# Designing a minibinder against an alpha/beta fold hydrolase

How can a small protein cover a surface that mixes greasy side chains, charged groups and exposed backbone? Burying nonpolar atoms is generally favorable, but each polar group taken out of water needs a new partner. That is the problem facing a 66-residue minibinder on our target, an alpha/beta fold hydrolase from Alphaproteobacteria, possibly one domain of it. All complexes here are modeled, and all outcomes are predicted rather than measured.

Target sequence: MGLTAEGTSKFIQAGKHRLHYHEAGEGPALLMIHGGGPGAGGWSNYRRNIDAFAKHFRVIIPDLPGFSQSDKPVIDGSIYKYYADSMRDLLDVLGVDKAHIIGNSLGGATTLKLALDTPERADRLVLMGPGGGLQIYTPRPS

Starting binder: MVSPDDLRREIRRFHDQPAIVVERNPDDPDALDLYFFDDDRPRFRKRVPAGRMSDRDLLDLLREFF

Folding the sequences together gives this model.
């Protein structure tokens, strides 16, 4: 175990939000977006992955607006547009033109929204956990 | 060069959830190809145009895979 929450923790103003994120490694950018739920945040979702990915990527693990150590705005209107716009603003301020993106559950929907709105900002995308993490939104009657 | 399979393989070491890999369509830069993983193999599942989509339509699209 090498990287720690404290050792990778950073804050930045991204558009209208002060966002918390973890950053480690060098190379192509990899943005990892957490899922929802009580106590949800980037570190709790991806702490077991960061060491391996940081060997090959500039890993960026943000807390979405409303979560963990990021700003807690009142969000009205399209939630996934709000999250995707916030992640685009984060990439902008970090100087990242295009990123690989991994998204879990809520973060998976956010990732897809970002790619649909601004496909030029997304490279390779992996969306995880829709069965377990999207249960309310993905009922499949037999 | 990093492939979707490299990202998926590494993430699965600690996450045992179904996944969708998304790529831009090589013949239409305004379209995305969504591949659902059935076991360890991606399969072409659905092509969607890039562009704005409501939260409801977005979640309905994801629900088709899971």

The binder meets the target with two helices, two strands and their neighboring loops. Each step alters the working design, the best binder so far. Target residues are always labeled as such, and all others belong to the binder.

## 1. Q17K, A50K and L58P

Carrying Q17K, A50K and L58P, the binder is predicted to attach far less firmly. Beforehand, Q17 touches target G129, A50 meets target L116 and P119, and L58 rests against target Y80, A109 and L112. The variant has no reliable placement. Proline plausibly disrupts the second helix, although any of the three changes could contribute.

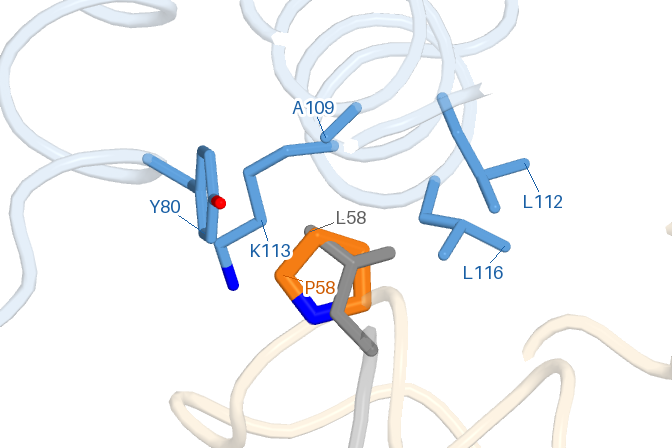
L58P beside target Y80, A109 and L112, with the old side chain gray, the new one orange and target residues blue. The close-ups each come from a single predicted structure, whose polar contacts are dashed; the text goes by what most predictions agree on, which may be fewer bonds.

## 2. H15F, Q17L and M53L

If H15F, Q17L and M53L are made, the binder is expected to bind worse. F15 touches target Y46, N49 and M128, but cannot make histidine's hydrogen bond to target N49. L17 loses target G129, and I11 sheds several contacts, while L53 preserves methionine's. The cost therefore probably arises around the first helix and its following loop.

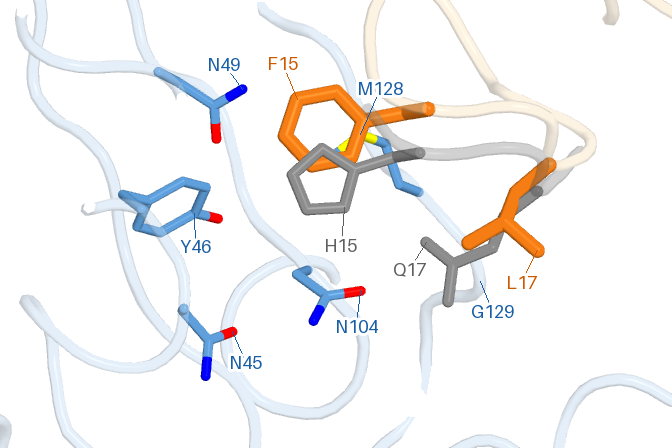
H15F and Q17L near target Y46, N49, M128 and G129.

## 3. P18M, E23A and E64D

What P18M, E23A and E64D do is sharply reduce predicted binding. Only P18 had a steady contact, a backbone hydrogen bond with target G129. Its ring may hold the loop in shape for that bond, but the variant's position is too uncertain to tell.

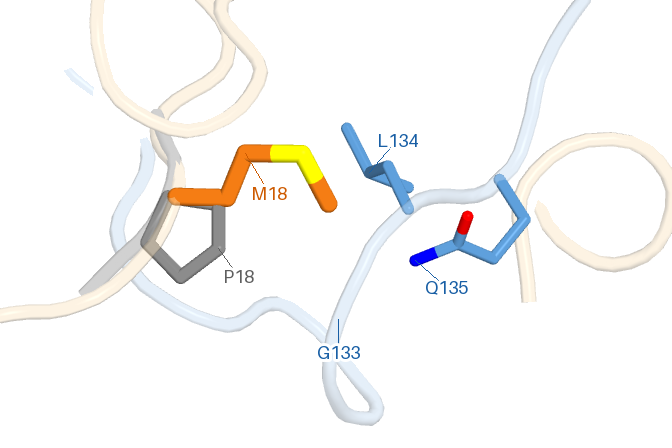
P18M with target G133, L134 and Q135.

## 4. L7I, E23S and L59K

Predicted binding by the L7I, E23S and L59K variant trails far behind the working design's. L7 originally lies against target F57 and H100, and L59 against target Y80 and Y137. No dependable complex emerges. Altered branching or a new charge could each suit these aromatic neighbors poorly.

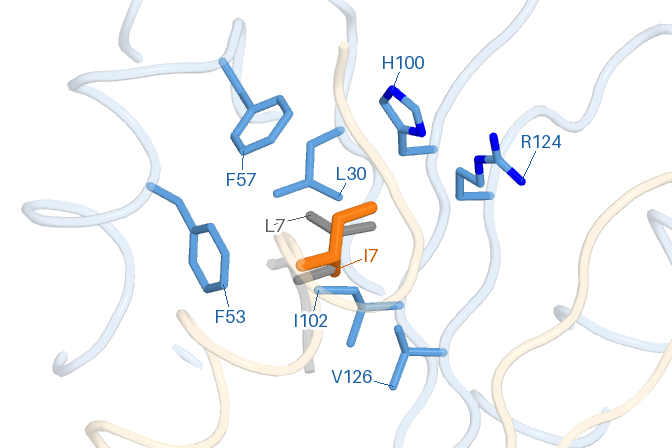
L7I among target F53, F57, H100 and I102.

## 5. L58A

Carrying L58A alone, the binder is expected to hold on far less firmly, and it has no well-defined seat on the target. Alanine suits a helix, so the likely cause is lost nonpolar bulk against target Y80, A109 and L112. Proline in step 1 removes that bulk too.

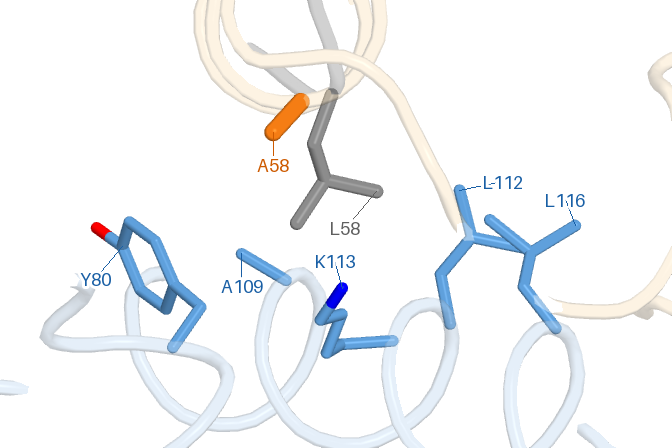
L58A laid onto the earlier design's pose, beside target Y80, A109 and L112.

## 6. V2E, P4L and Q17P

With V2E, P4L and Q17P, the binder is predicted to bind worse. In the working design, V2 grazes target H100 and R124, P4 leans on target R124, and Q17 meets target G129. The new contacts cannot be established, so the cause remains open.

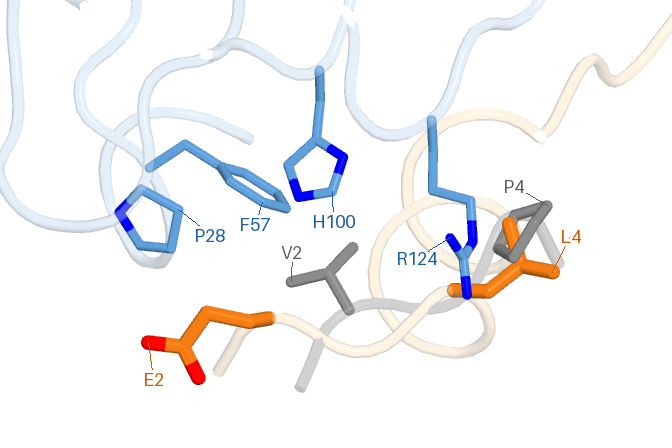
P4L and V2E near target F57, H100 and R124.

## 7. E64F

The computed effect of E64F is to reduce binding. E64 has no steady target partner, and the variant's placement is uncertain, so contacts do not explain this result.

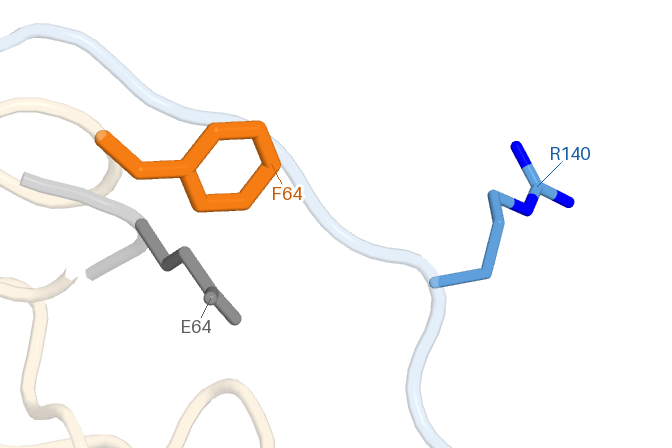
E64F with target R140.

## 8. F14Y, P18F and G51N

Modeled binding with F14Y, P18F and G51N falls far short of the working design's. F14 had rested on target R48, while P18 and G51 made backbone hydrogen bonds with target G129 and L116, respectively. No trustworthy arrangement replaces this one. As in step 3, losing P18 is a suspect, but neither step isolates it.

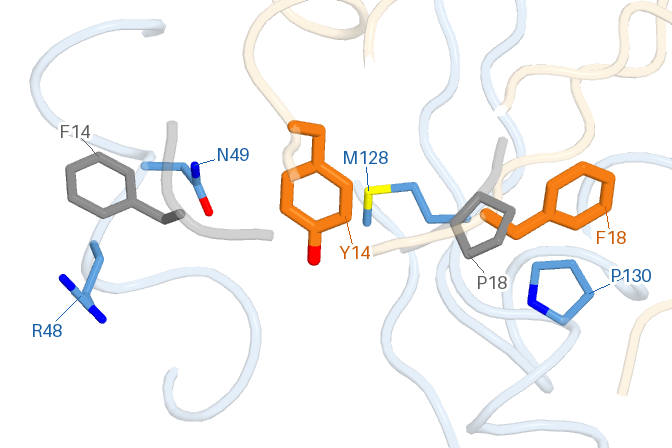
P18F and F14Y laid onto the earlier design's pose, near target R48, N49, M128 and P130.

## 9. A50I

Carrying A50I, the binder is predicted to attach more firmly, and this becomes the working design. Alanine touched target L116 and P119, whereas isoleucine keeps only the latter. L34 also loses target L112. A larger nonpolar side chain may cover the target's proline ring better, though the contacts alone do not explain the gain.

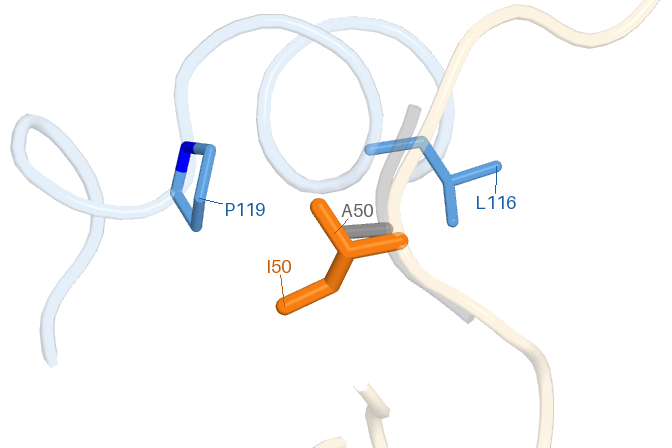
A50I beside target L116 and P119.

## 10. V2I, R8Q and F14K

If V2I, R8Q and F14K are made, the binder should bind far worse, according to the prediction. Previously V2 contacted target F57 and R124, R8 brushed target V126, and F14 lay against target R48. Lysine could repel that arginine, but there is no credible bound structure to confirm it.

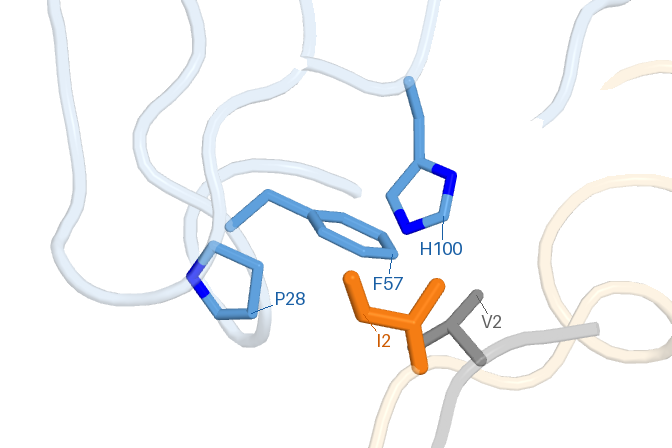
V2I near target P28, F57 and H100.

## 11. E10V

What E10V does is greatly reduce predicted binding. Glutamate reaches target A52 and F53, while valine reaches only the latter. Nearby, I11 loses target Y46, F14 loses target R48, and H15 loses its hydrogen bond to the backbone of target N45. The shorter, branched side chain may shift how the whole first helix sits.

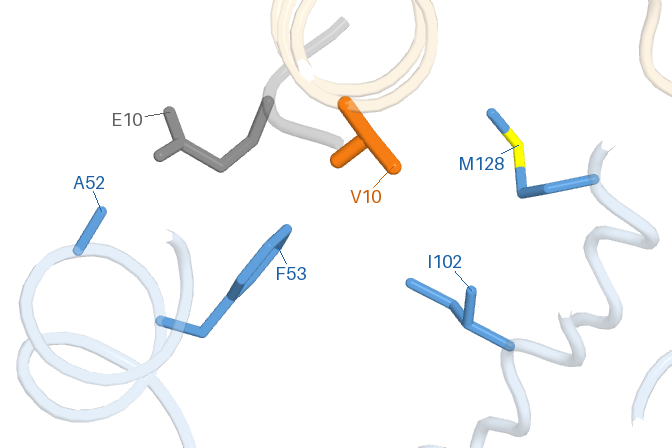
E10V with target A52, F53, I102 and M128.

## 12. P4A, I11V and G51R

Predicted binding by the P4A, I11V and G51R variant surpasses the working design's, so all three changes carry forward. A4 still touches target R124. V11 gives up target Y46 but keeps target F53, I102 and M128, and its backbone hydrogen-bonds to target N49. R51 loses glycine's backbone bond to target L116.

Meanwhile, H15, I50 and L58 gain contacts with target Y46, L116 and K113, respectively. The binder may settle more snugly, but no single change can claim the credit.

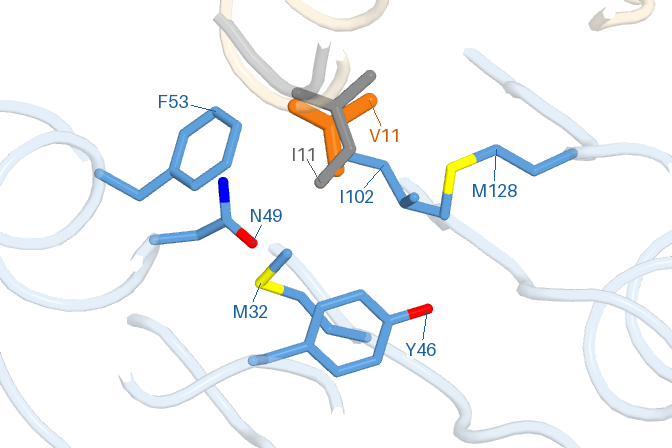
I11V among target Y46, N49, F53, I102 and M128.

## 13. R8Y

Carrying R8Y, the binder is expected to attach less firmly. Both side chains rest on target V126, so the contacts offer no explanation. Arginine's charge or flexibility may matter here.

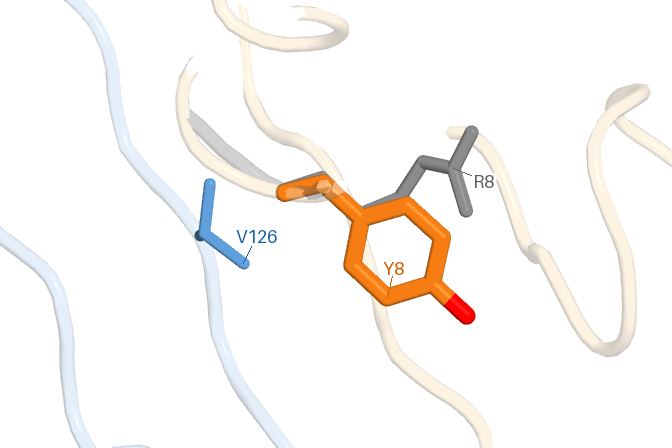
R8Y beside target V126.

## 14. V2D, F14V and R52P

If V2D, F14V and R52P are made, the binder is predicted to bind better, and all three join the working design. D2 keeps the backbone bond to target R124 but leaves target F57. V14 still meets target R48 and N49, and P52 only skims target D117.

New hydrogen bonds link E10 to target N49 and R13 to the backbone of target R48. These may outweigh the loss of V11's bond to target N49 and some packing by H15 and Q17. Perhaps the smaller V14 makes room for them, though it is not tested alone.

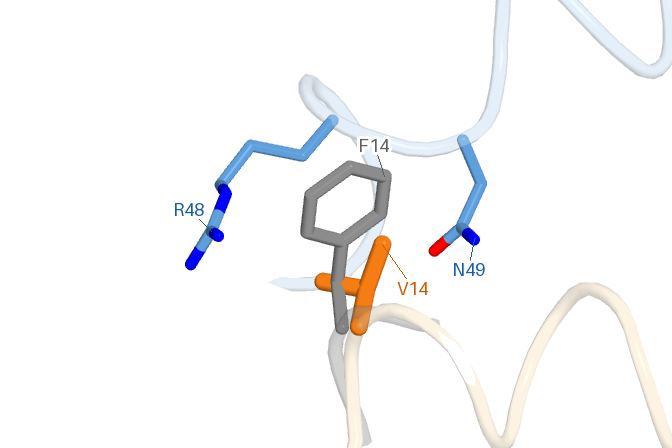
F14V beside target R48 and N49.

## 15. S3T, M53R and R63D

Together, S3T, M53R and R63D reduce computed binding. T3 remains marginal to the interface, D63 loses a glancing contact with target Y137, and F66 leaves target G129. R53 keeps methionine's backbone bond to target K113 and its contact with target L116. Positive charge near that lysine could be unfavorable, but the contacts do not settle it.

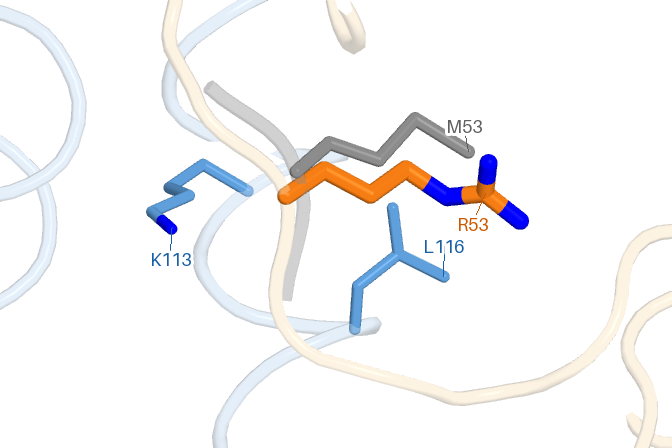
M53R beside target K113 and L116.

## 16. S3A, Q17L and I20V

Predicted binding with S3A, Q17L and I20V lags far behind the working design's. By now Q17 hydrogen-bonds to target N104 and the backbone of target G129, whereas leucine can only rest against the glycine. A3 and V20 preserve their predecessors' contacts, but M1 leaves target F53, H56 and F57. These losses plausibly outweigh new packing by L7 and F66.

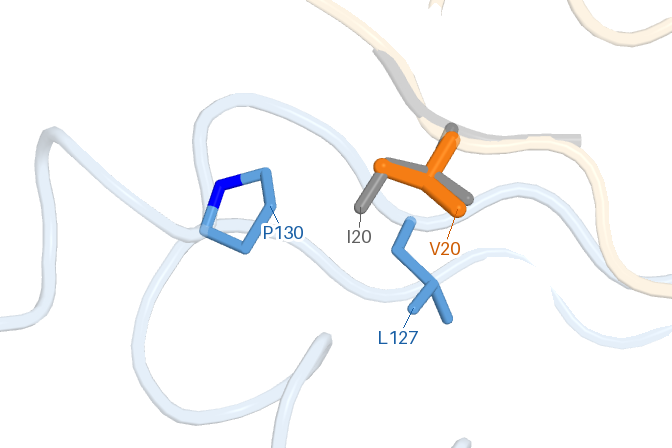
I20V with target L127 and P130.

## The resulting design

The best design comes from step 14 and is predicted to bind far better than the start. It carries V2D, P4A, I11V, F14V, A50I, G51R and R52P.

Final binder: MDSADDLRREVRRVHDQPAIVVERNPDDPDALDLYFFDDDRPRFRKRVPIRPMSDRDLLDLLREFF

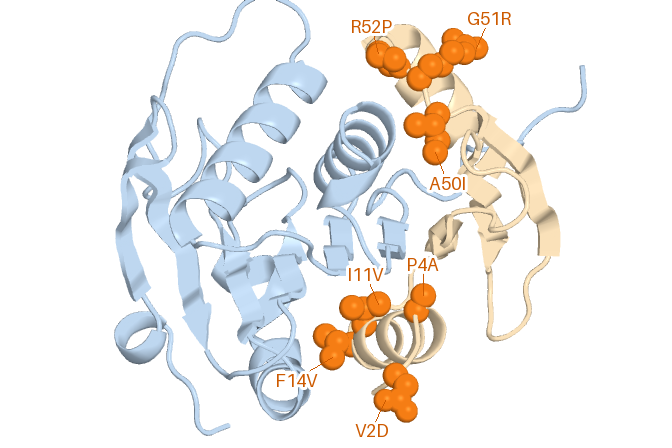
The final complex, with the target pale blue, the binder pale orange and side chains that differ from the start as orange spheres.

## What this target wants

The predictions favor nonpolar patches bordered by hydrogen bonds. On the second helix, leucine at 58 has the clearest support, covering target Y80, A109 and L112 with help from L59 and L62. D55 adds hydrogen bonds around target S78. In the preceding loop, isoleucine at 50 is favored over alanine against target P119.

On the first helix, aliphatic L7 and V11 cover the patch around target F53. Glutamate is favored over valine at 10, and arginine over tyrosine at 8, while position 14 needs no aromatic ring. Polar E10, H15 and Q17 supply partners for target N49 and N104. The backbones of P18, I20 and V22 pair with target G129, L127 and L125.

The predictions argue against shrinking L58 or assuming that a greasier residue helps, even away from the interface at 64. More tentatively, because those changes come in groups, they discourage replacing P18, making 15 or 17 nonpolar, and placing positive charge at 14, 53 or 59.